# Designing a minibinder against a cold-shock protein

The target is a cold-shock protein from Plantactinospora.

Target sequence: MGPAGKPPKDPTDRIPADTIGGWITRGGSGPCYGLVDDDGVEYALHGTGAGTLAVGTRVVATIGPAPADVDCGPGRPVQLRSVRRLT

Starting binder sequence: SMSIEDFFEFLRMFRKVRDKMSPEDLREFEEFRRFFIENGPNPEVMRELEREFLKKLRRLREILAEN

Computed backbone of the complex, before any changes:
């Protein structure tokens, strides 16, 4: 299946496919977003195709290693691989 | 009154100072955090517990300023 899943197919199982839950702190149409997770960790999300996310939206997201040349503002830089709104 | 940004601040500040808290304070704040995650930011819950939440947020700000 595609790279969005948790387990990679085979030889590159070093790809971290972490799932985090939290709230959008910086929203808009992307590709940059902000998120604070349930433990208070801030993330700077980069993801094309995730669409518009409103500040305060509760989400569950899968993330991966950040692209090297992207600056999406304050927070731990990560790639946003998928996002699901819970409300 | 309390806002969603106050809730974000609570989560961020608690993370920053939890390693400096006594075990008793840590337990109290963890229970409070979990309760709010399960129920907040529900407006009725926020209104009911607003005073307690703001007191805890002030405490976190004090701890952060001291450390």
């Amino acid at each position: 299946m595609g790279p969005a899943g948790k387990p990679p197919k085979d030889p590159t199982d070093r790809i971290p496919a972490d799932t985090i839950g939290g709230w959008i702190t910086r929203g808009g149409s992307g590709p940059c977003y902000g998120l604070v997770d349930d433990d208070g960790v801030e993330y700077a999300l980069h993801g094309t195709g995730a669409g518009t996310l409103a500040v305060g939206t509760r989400v569950v997201a899968t993330i991966g290693p950040a692209p090297a040349d992207v600056d999406c503002g304050p927070g731990r830089p990560v790639q946003l691989r998928s996002v699901r709104r819970l409300t | 009154s309390m806002s969603i940004e106050d809730f974000f601040e609570f989560l961020r500040m608690f993370r920053k100072v939890r390693d400096k808290m006594s075990p008793e304070d840590l337990r109290e704040f963890e229970e409070f955090r979990r309760f709010f995650i399960e129920n907040g930011p529900n407006p009725e819950v926020m209104r009911e517990l607003e005073r307690e939440f703001l007191k805890k947020l002030r405490r976190l700000r004090e701890i952060l300023a001291e450390n």

All structures and binding effects described here come from computation rather than measurement.

## The contacts around target Trp23 and Asp39

Step 1 makes F7L + R33N. Phe7, in the binder's first helix, packs against target Trp23. Arg33, in the second helix, forms a hydrogen bond to the backbone of target Asp38 and a salt bridge with Asp39. Together these mutations are predicted to disfavor binding strongly, and the starting design remains the parent, the best design so far on which each step builds. The variant has no reliable bound position. Leucine lacks an aromatic face and asparagine lacks arginine's reach and charge, so either loss could be responsible.

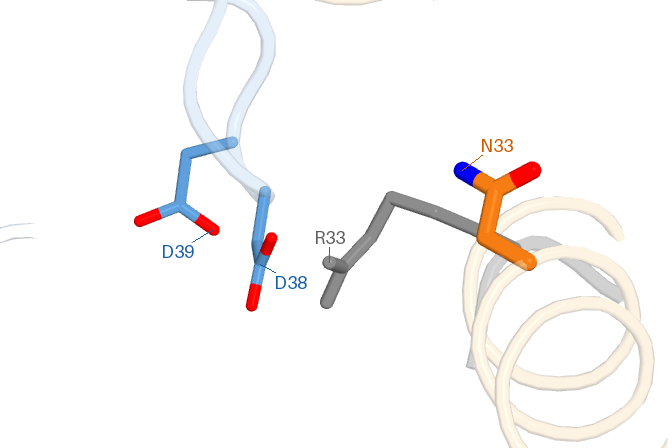
R33N beside target Asp38 and Asp39, with the variant laid onto the parent's pose, the old side chain in gray, the new one in orange and target residues in blue. Only one of the repeated predictions is pictured each time, with dashes for its possible hydrogen bonds; the text follows the consensus of the predictions, so the two can differ.

Step 2 makes L54R in the binder's third helix, where Leu54 has no lasting contact with the target. Swapped into the parent, it leaves predicted binding about the same and is not kept. Arg54 also stays clear of the target, which may explain why a new charge matters so little, although binder Phe8 picks up a contact with target Ile24.

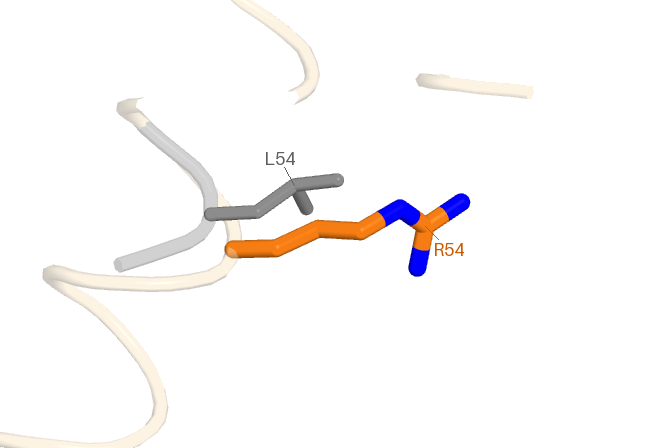
L54R, with no target residue near enough to be drawn.

Step 3 makes F8M. Phe8, in the binder's first helix, lies against target Trp23, Thr25 and Val36. Predicted affinity falls far below the parent's, and the mutation is dropped. The model cannot place this variant with confidence. Methionine is hydrophobic too, so the patch probably calls for something more: a broad, rigid ring can cover these strand residues in a way that a thin, flexible chain cannot.

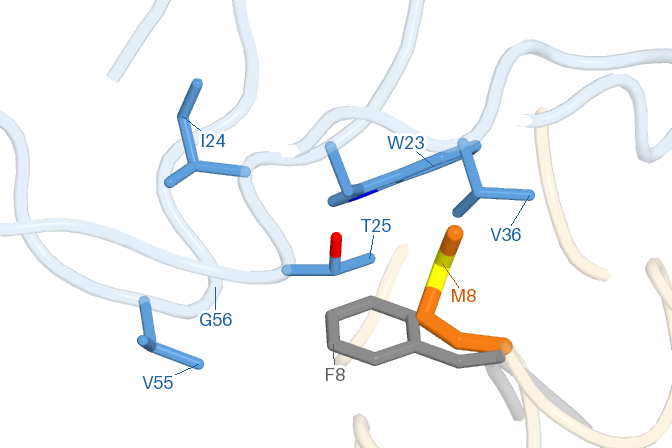
F8M laid onto the parent's pose, with target Trp23, Ile24, Thr25, Val36, Val55 and Gly56.

Step 4 makes F7H, changing only the binder ring at position 7 that rests on target Trp23. The predicted effect is much weaker binding, so Phe7 stays. No dependable complex emerges. Histidine is aromatic but smaller and more polar than phenylalanine, which suggests that Trp23 prefers a nonpolar partner of the right size.

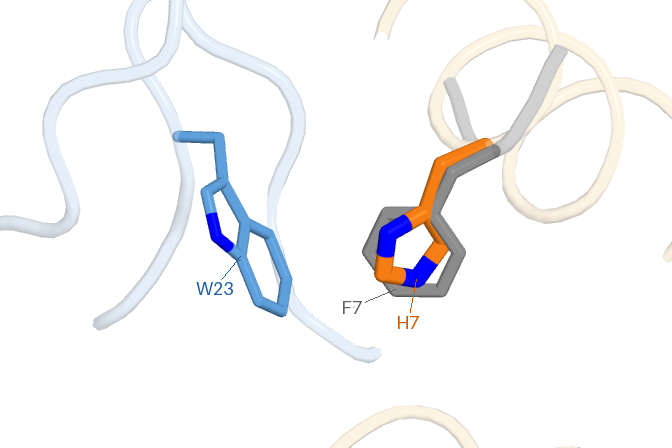
F7H laid onto the parent's pose, next to target Trp23.

Step 5 makes F7E + R18Y, replacing binder Phe7 at target Trp23 and binder Arg18, which only grazes target Asp39 from the first helix. The binder bearing both is predicted to engage the target far less tightly than the parent does, and is set aside. Its placement is uncertain. A carboxylate would be costly to bury against tryptophan, in keeping with the histidine result, but removing a positive charge near Asp39 may also contribute.

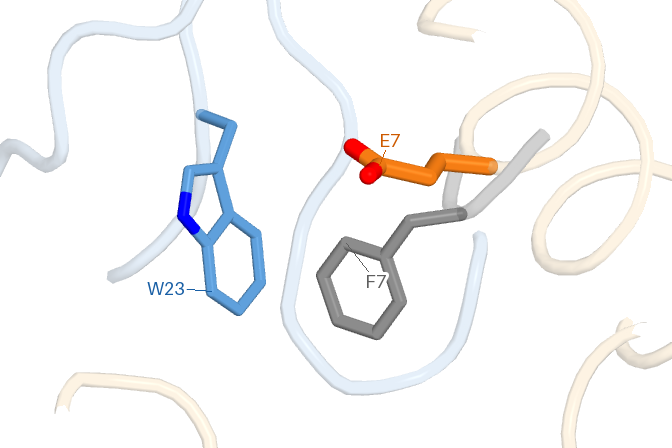
F7E laid onto the parent's pose, next to target Trp23.

Step 6 makes G40V in the loop after the binder's second helix, where Gly40 just brushes target Trp23. The mutation has a roughly neutral influence on predicted binding and is not carried forward. Val40 makes similarly marginal contact, while binder Phe8 gains a contact with target Ile24. Extra hydrophobic bulk seems to offer little when it does not settle against the target.

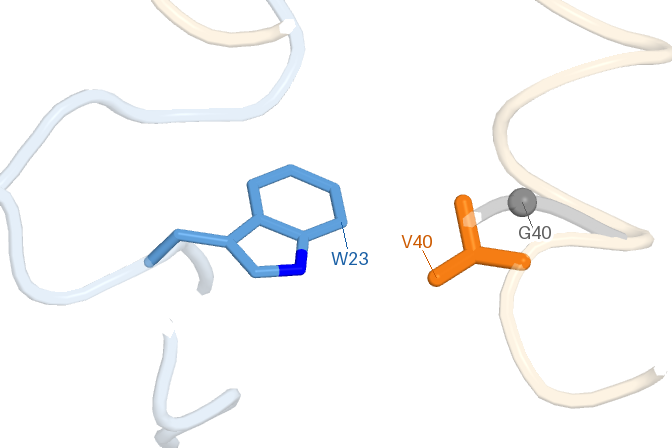
G40V near target Trp23.

Step 7 makes L11E + R33W. Leu11, in the binder's first helix, packs on target Trp23 and Val36, while binder Arg33 bonds to the target's Asp38 and Asp39 loop. Introduced into the parent, the pair severely impairs predicted binding and is discarded. The variant finds no well-defined docking position. Glutamate brings charge to a nonpolar contact, and tryptophan cannot form the salt bridge. Both are plausible penalties, and this step does not separate them.

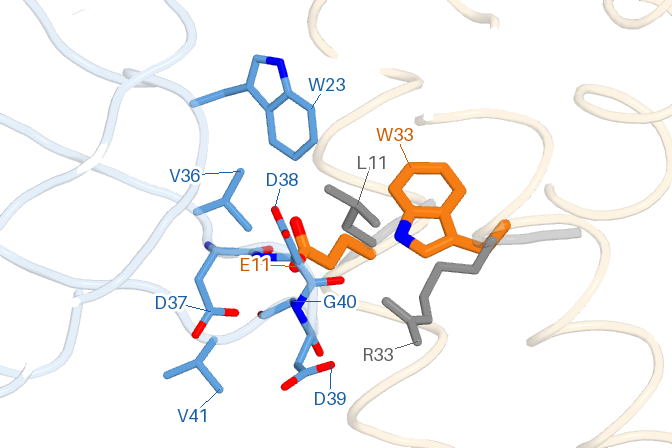
L11E + R33W laid onto the parent's pose, with target Trp23 and the stretch from Val36 to Val41.

## The binder's amino terminus and helical scaffold

Step 8 makes M2L just before the binder's first helix, where Met2 has no persistent target contact. Predicted affinity improves greatly, and this variant becomes the parent. Leu2 does not hold on to the target either, but contacts appear elsewhere: binder Ile4 packs on target Gly56, and binder Pro41 on target Trp23. The benefit therefore looks indirect, perhaps arising from a small change in how the binder's helices sit.

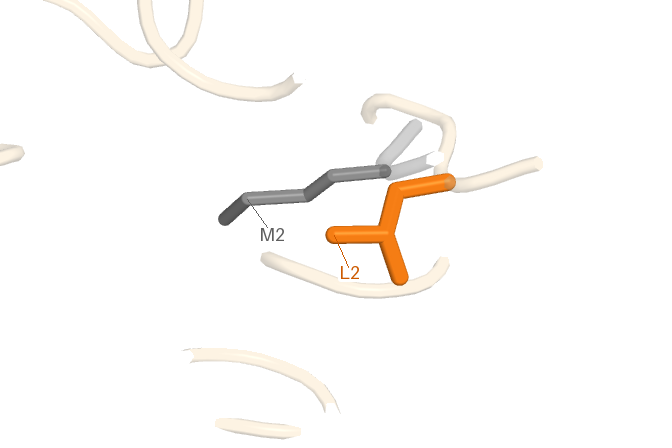
M2L, with no target residue close enough to show.

Step 9 makes I4E + I37A. Binder Ile4 rests on target Gly56 from the start of the first helix, and binder Ile37 packs on target Trp23 and Asp38 from the second. The expected effect is that binding gets much weaker, so neither mutation is kept. The bound arrangement is too uncertain to assign contacts. Glycine leaves a flat surface that a nonpolar side chain can cover, and glutamate may suit it poorly. Alanine, meanwhile, removes most of Ile37's packing surface, so either mutation could account for the loss.

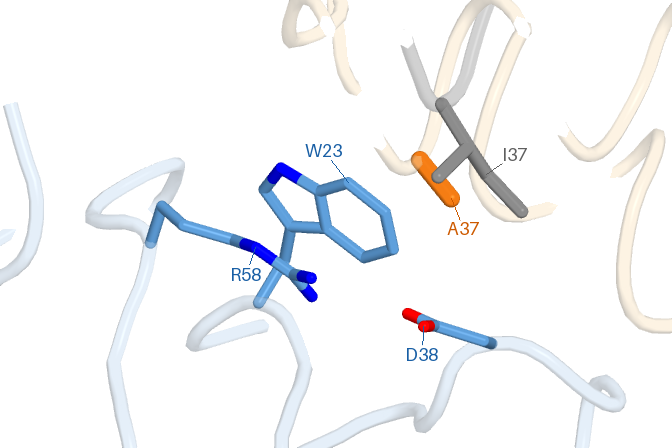
I37A with target Trp23, Asp38 and Arg58.

Step 10 makes L49N + R51S in the binder's third helix, where neither original residue makes steady contact with the target. The binder bearing this pair is predicted to engage the target more tightly than the parent does, and takes its place, with M2L retained. Asn49 and Ser51 also stay out of the interface. Contacts do not explain the gain, and it cannot be assigned to either mutation alone.

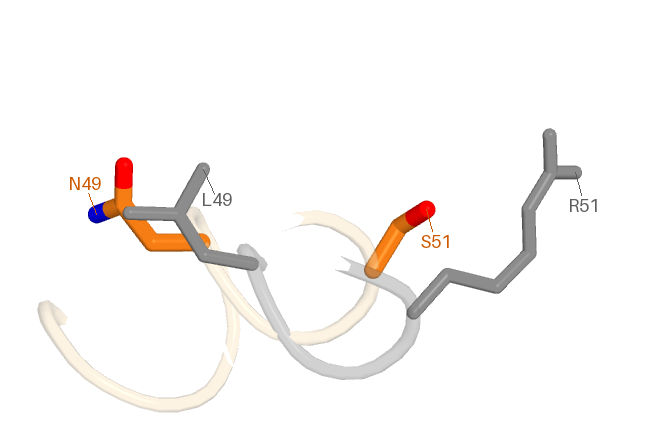
L49N + R51S, with no target residue within drawing range.

## The hydrophobic patch and its charged rim

Step 11 makes I4V + F7Y, altering the binder residues that pack on target Gly56 and Trp23, respectively. Though chemically conservative, the pair strongly disfavors binding in the prediction and is not adopted. Tyr7 still packs on Trp23, whereas the shorter Val4 hardly reaches Gly56. That lost reach may matter, but so may tyrosine's hydroxyl, which adds polarity at a position where histidine was poorly tolerated.

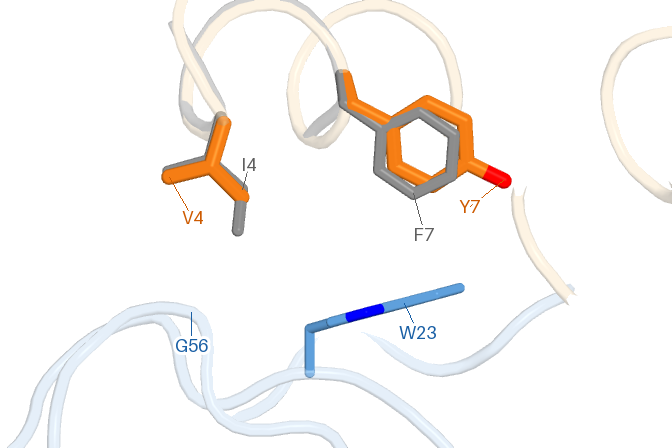
I4V + F7Y with target Trp23 and Gly56, the old binder laid onto the new pose.

Step 12 makes R12S + R15F in the binder's first helix. Arg12 packs against target Glu42 and forms a salt bridge with it. Arg15 lies on target Gly40 and Val41, close to the like charge of target Arg76. Swapped into the parent, the pair sharply impairs predicted binding and is dropped. No trustworthy pose results. Serine can neither reach nor neutralize Glu42 as arginine does, and phenylalanine puts a rigid, nonpolar ring beside an acidic loop. Any relief of repulsion from Arg76 appears insufficient to offset these changes.

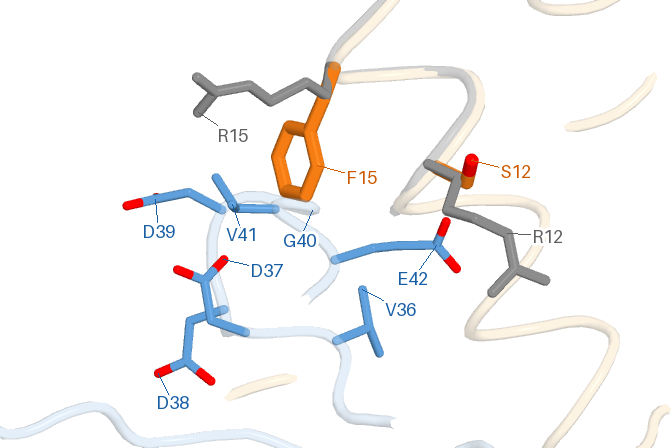
R12S + R15F laid onto the parent's pose, with the target stretch from Val36 to Glu42.

Step 13 makes I37A alone, shortening the binder side chain that spans target Trp23 and Asp38. Predicted affinity is greatly diminished relative to the parent, so Ile37 stays. Ala37 still contacts Trp23 but loses Asp38. Elsewhere, binder Phe8 gains packing on target Val55 and binder Arg18 gains a salt bridge with target Asp39, without making up the loss. Isoleucine's bulk probably fills the space between the tryptophan and the loop. This mutation could by itself explain step 9, leaving the effect of I4E unresolved.

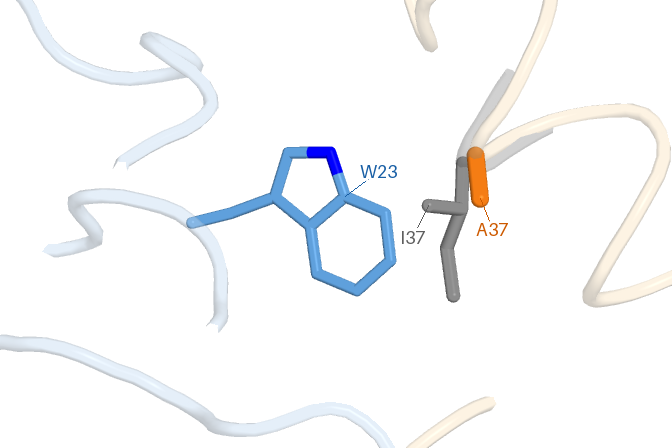
I37A next to target Trp23, the old binder laid onto the new pose.

Step 14 makes I4M + F8S. Binder Ile4 covers target Gly56, and binder Phe8 covers target Trp23, Thr25 and Val36. The predicted result is far weaker binding, and the parent stands. The model settles on no convincing complex. Small, polar serine would leave much of the patch uncovered, consistent with the need for a ring inferred from F8M, although the share due to Met4 is unknown.

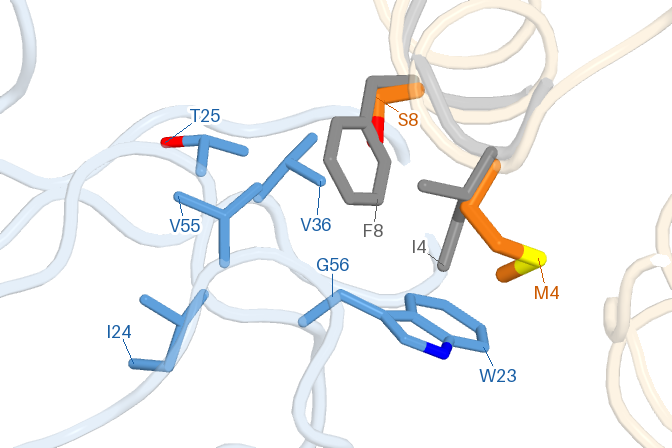
I4M + F8S laid onto the parent's pose, with target Trp23, Ile24, Thr25, Val36, Val55 and Gly56.

Step 15 makes L11N, changing only the binder leucine seated on target Trp23 and Val36. The binder bearing it is predicted to engage the target much less tightly than the parent does, and is not kept. Its binding geometry is unresolved. Asparagine is close to leucine in shape, but its amide needs hydrogen-bonding partners that this surface is unlikely to supply. The result points to a need for nonpolar character, which would also fit the glutamate variant in step 7.

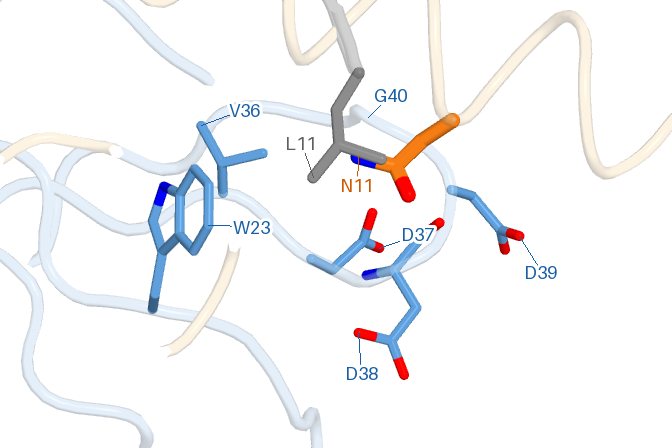
L11N with target Trp23 and the stretch from Val36 to Gly40.

Step 16 makes R15Q + P41H. Binder Arg15 packs on target Gly40 and Val41 near Arg76, and binder Pro41 rests on target Trp23 from its loop. These mutations in the binding region heavily disfavor predicted binding and are discarded. The variant cannot be docked with confidence. Glutamine gives up length and charge near the acidic loop, while histidine replaces a compact ring that restrains the backbone. As in step 12, removing Arg15 accompanies a loss, but a second mutation obscures its role.

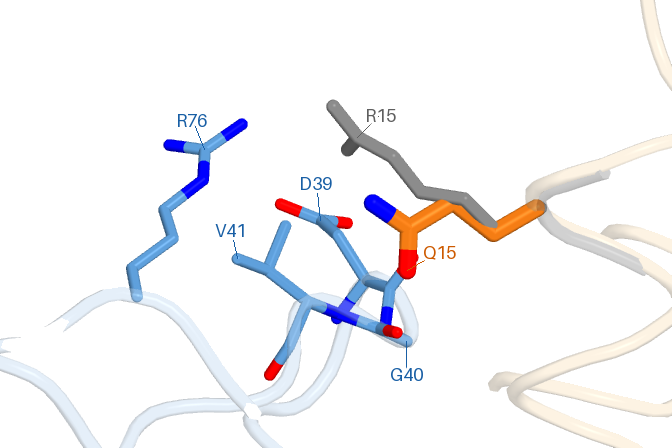
R15Q laid onto the parent's pose, with target Asp39, Gly40, Val41 and Arg76.

## The binder's second and third helices

Step 17 makes D25E + F53M, in the binder's second and third helices, respectively. Neither original residue keeps contact with the target. Swapped into the parent, the pair boosts predicted binding and is carried forward. Glu25 and Met53 likewise remain outside the interface, so contacts give no explanation. Glutamate generally suits helices better than aspartate, and methionine may adjust internal packing, but neither effect is isolated here.

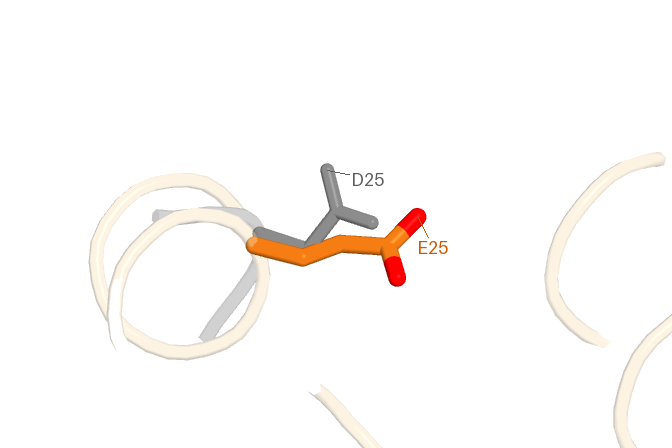
D25E + F53M is represented by a close-up of D25E, with no target residue near enough to be drawn.

## What the target wants from a binder

The best design overall carries M2L + D25E + L49N + R51S + F53M. It is predicted to bind far better than the starting design, with a confidently modelled interface.

Final binder sequence: SLSIEDFFEFLRMFRKVRDKMSPEELREFEEFRRFFIENGPNPEVMRENESEMLKKLRRLREILAEN

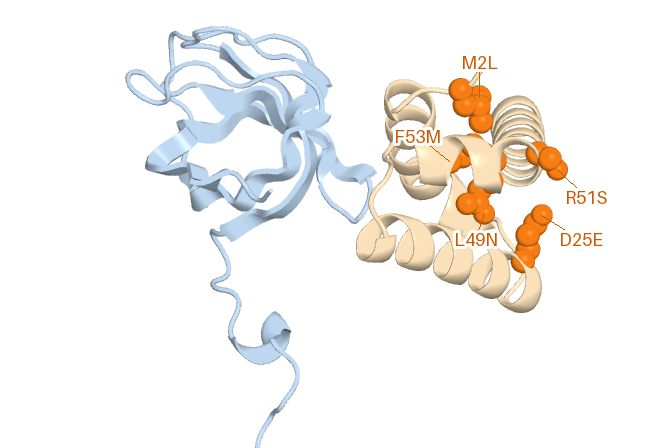
The whole final complex, with the target in pale blue, the binder in pale orange and the side chains that differ from the start as orange spheres.

The predictions favor a closely fitted nonpolar surface around target Trp23. On the binder, that means phenylalanine at position 7, another at position 8 extending over target Thr25 and Val36, leucine at 11 against Trp23 and Val36, and isoleucine at 37 reaching target Asp38. Single mutations support each of these choices. Binder Ile4 on target Gly56 and binder Pro41 on Trp23 extend the patch, though they were changed only in pairs.

Around the patch, the predictions favor long, positively charged side chains. Binder Arg12 pairs with target Glu42, binder Arg33 bonds to target Asp39 and the Asp38 backbone, and binder Arg15 lies on target Gly40 despite nearby Arg76. The evidence for these also comes from paired mutations, so their individual importance is less certain.

The changes to avoid, according to the predictions, are placing polar or charged groups in the hydrophobic patch, shrinking its side chains, trading a ring for a flexible chain, and stripping arginines from the rim. Every predicted gain comes from positions without steady target contact, which favors preserving the contact residues while varying the scaffold that holds them.